# Substitutions in a nanobody against an Asgard DUF86 protein

An isoleucine projects from a helix of the DUF86 domain-containing protein from the Asgard group, a hydrophobic knob between two acidic neighbors. The starting nanobody is modelled around this residue, using its framework as well as its CDR loops.

Target sequence: MIDQQRLARYKAKMQYIINNLDTAEPLTENPNDIEERALYYCLLTAIESTMDLMAMVIKDKGAIPKGDKTNIEFLKSEGLISSDLAEHLKKCNGLRNVLVHQYNGIDKEIVIESYSDVRETLNEVVNIIGGIIDES

Starting nanobody: ELQLVESGGGLVQAGGSLTVSCAASGDLSSLLMTGWSRQAPGKERELVAEIMIDGETYYADTVKGRFTISRDNAKNTLYLQMNSLKPEDTAMYYCAALRSLTPTRPDTHWGQGTQVTVSG

Computed backbone of the complex, before any changes:
């Protein structure tokens, strides 16, 4: 049973993910230089926060969270996420790594074209984890 | 309404240093992003430095290692310390901010600019 303080932390993290995705959406439309950087930051933050959310679930199930790729595979192996969702999460993590490593050199069109798939993937994770913590 | 006012520009010799400031009429710590862009005559505006709401900083490759962005939240002031200045750094320097994490498009705010001229 997840206590009320832990539940509140889950809900806050989930809202933070959604808020960043919502902020990013209009920034995909003809962004200026300031808006491009904000778009990258919002996506980076949403992806990182989703990885943190998964680590929280793993810990609450009595396991030790590891690196992001390992955590995705763990959730898949436990039947908590589908194979398809796991593959999409790995692609999101790949985009996060590009955003971190090549922040000044990234092609904004790649980021803009990825937005819909990232949003759909992260929303699905939030919905799944929301269901898990509501049943606890 | 958020207002941004730059100051501290001027004439400086190549190799010298200068700090420009941006006073904000509102709380800087709540803004999604604050930063500095510059525009040289006949060139497009370029972002040179930024601070995100969580304090992460980013720099354009052309200024990395020479410029330092910082903010003083108690004074609602953003700074750009510019060292090892080159004639290519000559530009009007604009303070910029993005306000809000709402579903509507974040509001972009610009200052009026402060001129930095690097001679020699």
């Amino acid at each position: 049973m997840i206590d009320q303080q832990r539940l509140a932390r889950y809900k806050a993290k989930m809202q933070y993910i959604i808020n960043n995705l919502d902020t990013a959406e209009p920034l995909t439309e003809n962004p200026n230089d300031i808006e491009e950087r904000a778009l990258y930051y919002c996506l980076l933050t949403a992806i990182e926060s989703t990885m943190d959310l998964m680590a929280m679930v793993i810990k609450d199930k009595g396991a030790i969270p590891k690196g992001d790729k390992t955590n995705i595979e763990f959730l898949k192996s436990e039947g908590l996420i589908s194979s398809d969702l796991a593959e999409h999460l790995k692609k999101c993590n790949g985009l996060r790594n590009v955003l971190v490593h090549q922040y000044n050199g990234i092609d904004k069109e790649i980021v803009i074209e990825s937005y819909s798939d990232v949003r759909e993937t992260l929303n699905e994770v939030v919905n799944i984890i929301g269901g898990i913590i509501d049943e606890s | 309404e958020l207002q941004l006012v730059e100051s501290g520009g001027g004439l400086v010799q190549a190799g010298g240093s200068l700090t420009v400031s941006c006073a904000a009429s509102g709380d800087l710590s709540s803004l999604l992003m604050t930063g500095w862009s510059r525009q040289a005559p006949g060139k497009e505006r370029e972002l040179v430095a930024e601070i995100m709401i969580d304090g992460e900083t980013y720099y354009a490759d052309t200024v990395k290692g020479r410029f330092t962005i910082s903010r003083d939240n108690a004074k609602n002031t953003l700074y750009l310390q510019m060292n090892s200045l080159k004639p290519e750094d000559t530009a009007m320097y604009y303070c910029a901010a993005l306000r809000s994490l709402t579903p509507t498009r974040p509001d972009t705010h610009w200052g009026q600019g402060t001129q930095v001229t690097v001679s020699g």

All structures and effects described here come from computation, not from experiment. Residues are numbered sequentially along each chain, without an antibody numbering scheme.

The knob is target I34, surrounded by binder M33, L47, A96, L98 and W110. On one side, CDR2 meets target R37, Y41, Y103 and N104, with binder E50 forming a salt bridge to R37. On the other, CDR3 reaches target P26, L27, E29 and E35. Each mutant is made from the incumbent, the best design so far, and compared with it.

## P106Q

Binder P106, in CDR3, rests against target L27. With glutamine in its place, predicted affinity decreases, and the starting design remains the incumbent.

Q106 touches target P26 as well as L27, but across the interface binder L32 loses target Y41 and C42, and binder I53 also leaves Y41. Proline restricts the backbone, so removing it may change how the whole nanobody sits.

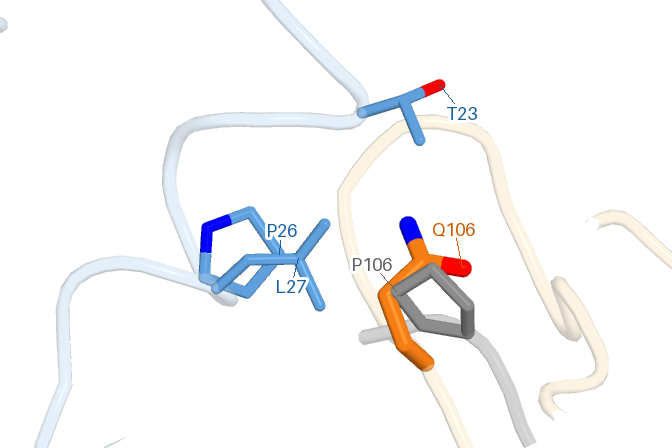
P106Q beside target T23, P26 and L27, with the old side chain in gray, the new one in orange and target residues in blue. Dashes in these pictures mark polar contacts in a single prediction; the description keeps to bonds found in a majority of the models.

## M52F

In CDR2, binder M52 lies against target R37 and Y41. Phenylalanine here is predicted to stabilize the complex, and this mutant becomes the incumbent.

F52 keeps both contacts and adds target A38, although binder I53 loses touch with Y41. A broad, rigid ring probably fills this stretch of helix surface better than a flexible methionine.

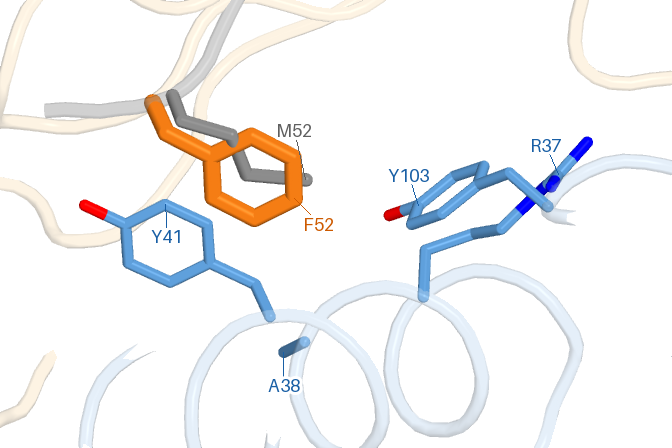
M52F with target R37, A38, Y41 and Y103.

## T108Y

In the incumbent, T108 of CDR3 touches target I34. The tyrosine mutant is predicted to bind more weakly and is set aside.

Y108 still meets I34, but binder framework residue W110 no longer does. The larger ring seems to compete with an existing partner for room around the knob.

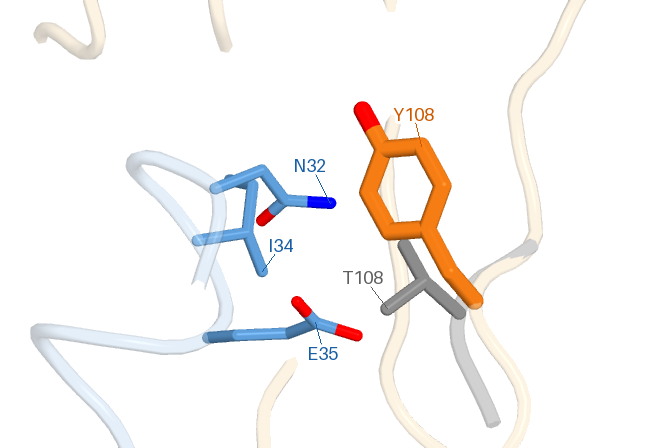
T108Y with target N32, I34 and E35.

## D54T

Binder D54, in CDR2, both hydrogen-bonds to target Y41 and lies against it. Predicted affinity falls with threonine, so aspartate stays.

T54 retains only the hydrogen bond. Nearby, binder L32 loses target Y41 and binder F52 loses target A38, suggesting that threonine's branch next to the backbone disturbs the local fit.

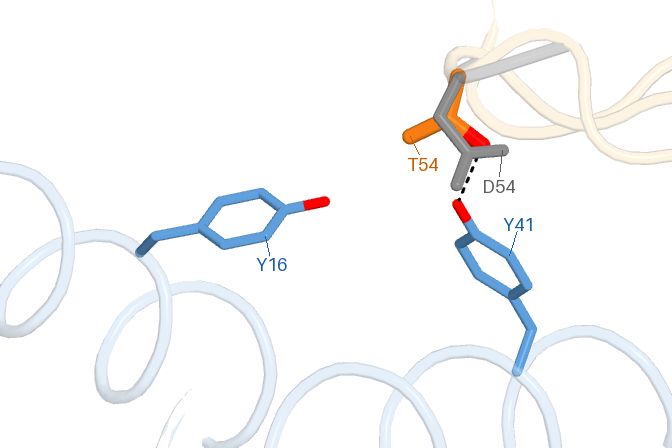
D54T with target Y16 and Y41.

## Y58N and L98I

This mutant changes CDR2 residue Y58, which leans on target Y103, and CDR3 residue L98, which touches target I34 and E35. Together the substitutions are predicted to destabilize the complex greatly, and neither is kept.

N58 stays against Y103 and adds a hydrogen bond to target N104, while I98 keeps leucine's partners. Binder I53 regains target Y41, and binder F52 loses target A38. These contacts do not explain so large a loss, and the pair does not show which substitution is responsible.

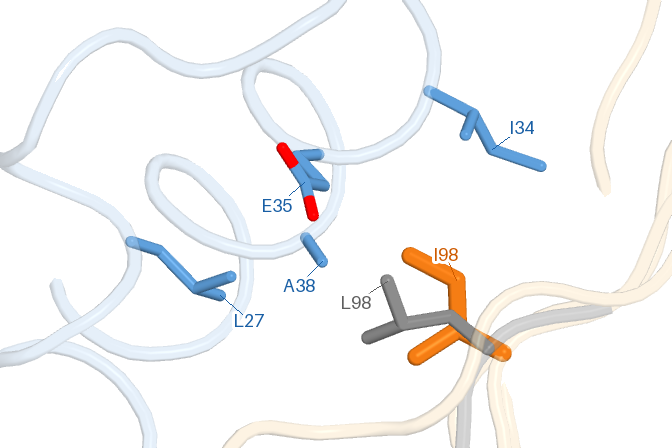
L98I with target L27, I34, E35 and A38.

## Y58F and L98H

Here binder Y58, next to target Y103, loses its hydroxyl, and binder L98, next to target I34 and E35, becomes histidine. Predicted affinity falls sharply, leaving the incumbent in place.

The mutant cannot be placed reliably on the target, so its contacts are unknown. A polar imidazole may suit I34 poorly, but the missing hydroxyl could also contribute.

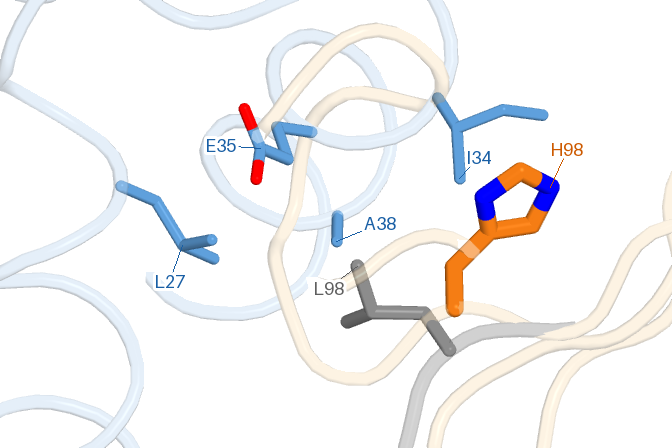
L98H laid onto the earlier design's pose, with target L27, I34, E35 and A38.

## D54S

Serine now replaces binder D54, the CDR2 residue that touches and hydrogen-bonds to target Y41. Predicted affinity is essentially unchanged, and the incumbent keeps D54.

Like threonine, serine preserves just the hydrogen bond, but this time the neighboring contacts survive. The negative charge therefore looks dispensable, and threonine's extra methyl group is the likelier cause of its penalty.

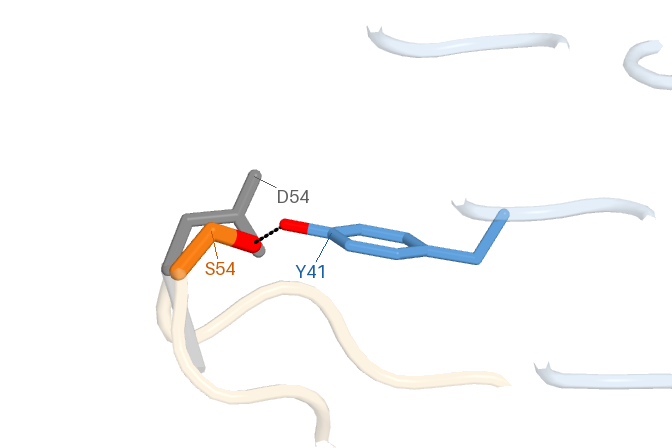
D54S with target Y41.

## P106T

In the incumbent's model, CDR3 residue P106 nestles among target T23, P26 and L27. With threonine there, the nanobody is predicted to bind much more weakly, and proline is retained.

No dependable binding geometry emerges for this mutant. Taken with P106Q, the result suggests that proline's nonpolar ring, its hold on the loop's shape, or both are hard to replace with a polar residue.

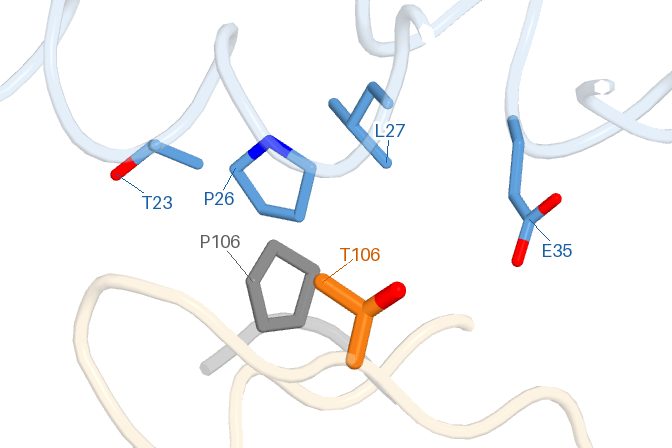
P106T with target T23, P26, L27 and E35.

## Y58I

Binder Y58, the CDR2 partner of target Y103, is changed on its own to isoleucine. A large decrease in predicted affinity follows, and the mutant is dropped.

I58 still touches Y103, while binder F52 slips away from target A38. Hydrophobic contact alone appears insufficient, perhaps because a short, branched side chain lacks tyrosine's reach and flat face.

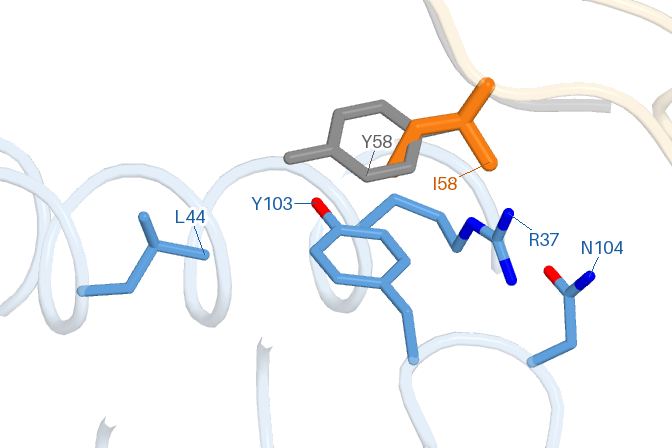
Y58I with target R37, L44, Y103 and N104.

## M33Y and T104G

Binder M33, in CDR1, touches target I34, whereas T104, in CDR3, has no lasting contact with the target. Predicted affinity rises with tyrosine and glycine at these positions, and both join M52F in the new incumbent.

Y33 remains against I34, and G104 just grazes target P26. The ring may cover the knob more fully, and glycine may let CDR3 settle more easily. Neither substitution is tested alone, so the gain belongs to the pair.

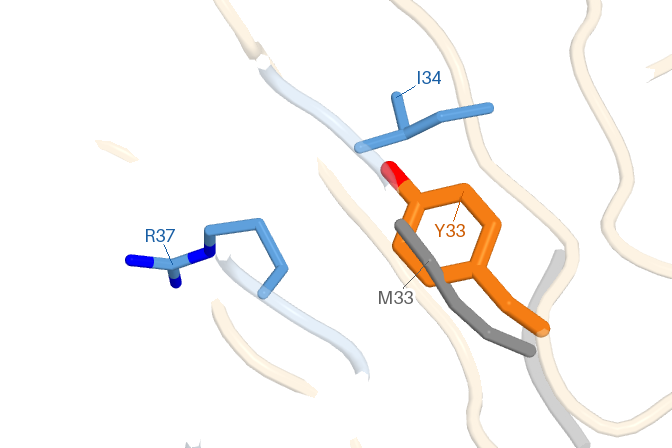
M33Y with target I34 and R37.

## Y58R

Arginine takes the place of binder Y58 against target Y103. Predicted affinity holds about level, and tyrosine stays in the incumbent.

R58 maintains the contact with Y103. Arginine is long and ends in a flat, polar group that can lie against an aromatic ring, which may explain why it can stand in for tyrosine where isoleucine cannot.

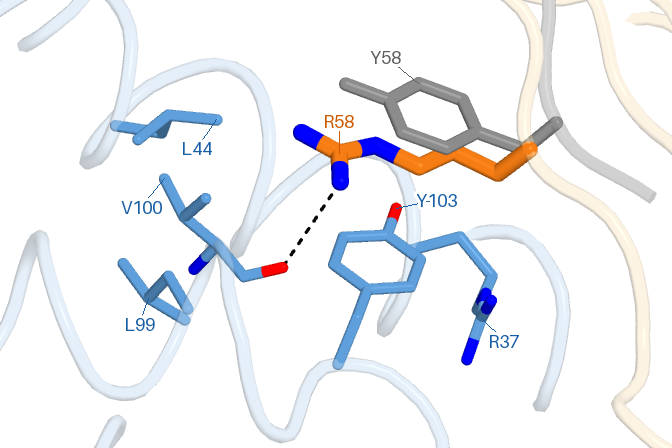
Y58R with target R37, L44, L99, V100 and Y103.

## Y33T

The CDR1 residue Y33, which covers target I34, is shortened to threonine. This substitution is predicted to destabilize the complex severely and is not carried forward.

T33 still reaches I34, but its surroundings rearrange. Binder E50 gives up its contact and salt bridge with target R37 and meets I34 instead, while binder L98 loses I34. Framework residues S37 and L47 pick up target D33, through a hydrogen bond and a packing contact respectively. Bulk at binder position 33 probably helps keep the central interface in register.

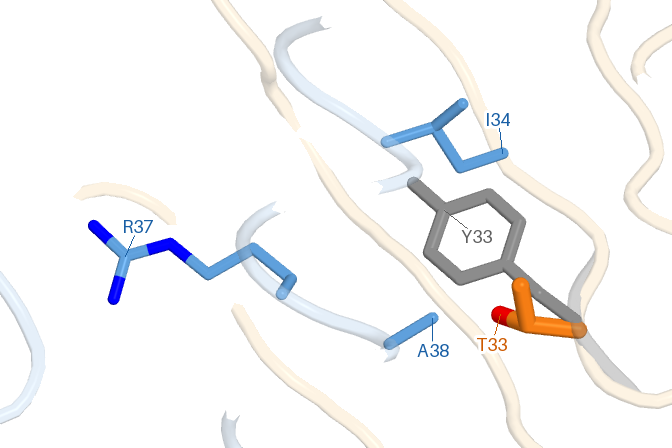
Y33T with target I34, R37 and A38.

## Y33F and F52N

Binder Y33, on target I34, becomes phenylalanine, while binder F52, against target R37 and Y41, becomes asparagine. The double mutant is predicted to bind far more weakly, so the incumbent stands.

F33 touches both I34 and R37, and binder L32 gains target A38, but N52 holds only Y41. Losing the ring at position 52 is a plausible cause given the M52F result, although an effect of Y33F cannot be excluded.

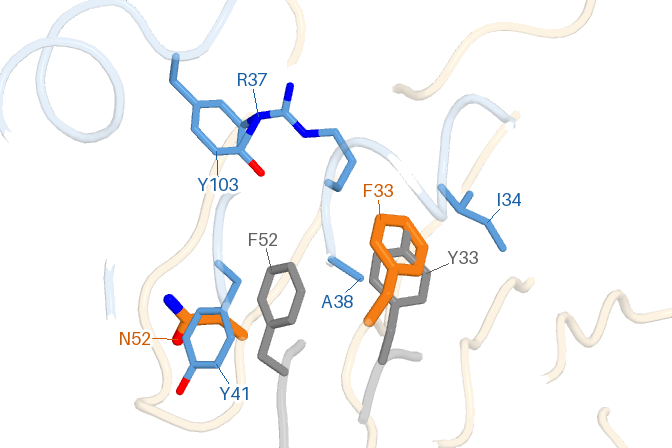
F52N and Y33F with target I34, R37, A38, Y41 and Y103.

## E56R

Binder E56, in CDR2, makes no consistent contact with the target, and arginine reverses its charge. The mutant is predicted to bind more tightly and becomes the incumbent.

R56 forms a salt bridge with target E48. The gain likely comes from replacing an idle, possibly repulsive negative charge with a positive one on a side chain long enough to reach that glutamate.

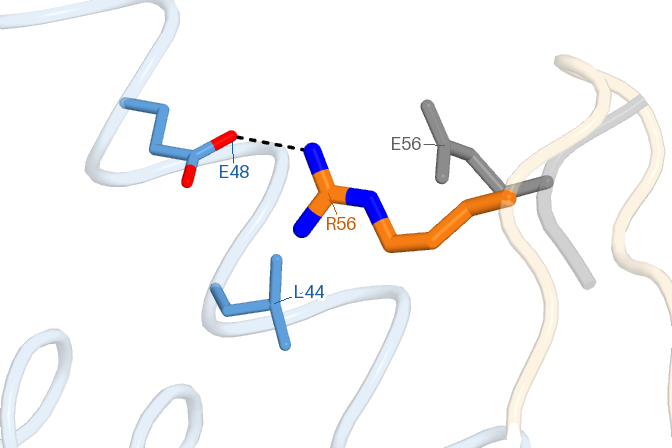
E56R with target L44 and E48.

## F52L and R105L

Leucine replaces both binder F52, which spans target R37, A38 and Y41, and binder R105 in CDR3. That arginine rests on target P26, hydrogen-bonds to the backbone of target P26 and E29, and forms a salt bridge with target E35. Predicted affinity decreases steeply, and both substitutions are discarded.

The modelled placement is too uncertain for contacts to be read. Leucine cannot reproduce arginine's polar interactions and offers less surface than phenylalanine, so either change could contribute.

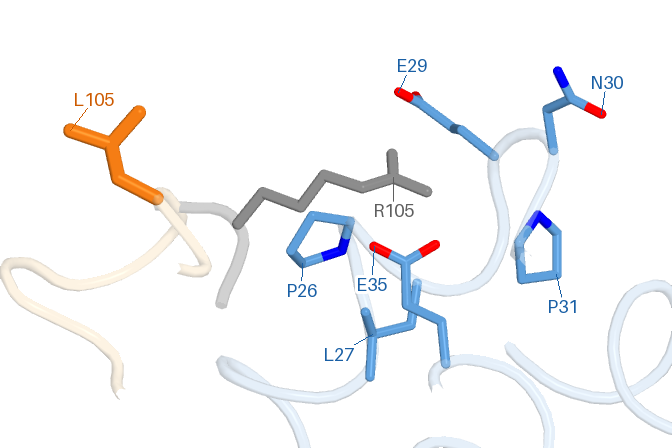
R105L laid onto the earlier design's pose, with target P26, L27, E29, N30, P31 and E35.

## The design with M33Y, M52F, E56R and T104G

The best design overall carries these four substitutions. It is predicted to bind much more tightly than the starting nanobody, and its interface is modelled with confidence.

Final nanobody: ELQLVESGGGLVQAGGSLTVSCAASGDLSSLLYTGWSRQAPGKERELVAEIFIDGRTYYADTVKGRFTISRDNAKNTLYLQMNSLKPEDTAMYYCAALRSLTPGRPDTHWGQGTQVTVSG

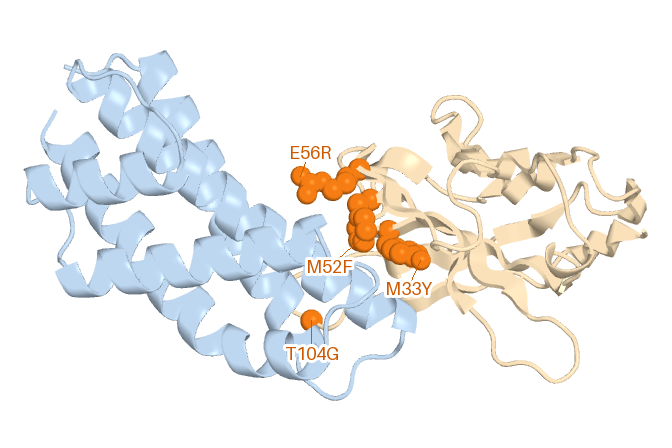
The whole final complex, with the target in pale blue, the binder in pale orange and the side chains that differ from the start as orange spheres.

## What this target wants from a binder

At the center, the predictions favor large side chains over the target helix that carries I34, R37, A38 and Y41. Binder Y33, L98 and W110 enclose I34, and an aromatic ring at binder position 52 spans the other three. Target Y41 also takes a hydrogen bond from binder position 54, where aspartate and serine serve about equally. Against target Y103, a long side chain with a flat face and polar tip, tyrosine or arginine, is favored at binder position 58.

Around this core, the favored design pairs charges: binder E50 with target R37, binder R56 with target E48, and binder R105 with target E35. Only the R56 pairing is supported by a single substitution. Proline is preferred at binder position 106, beside target L27.

On the binder, the predictions argue against threonine at 33, 54 or 106, glutamine at 106, isoleucine at 58 and a bulky tyrosine at 108. Replacing F52, L98 or R105 also looks risky, though that evidence comes from double mutants.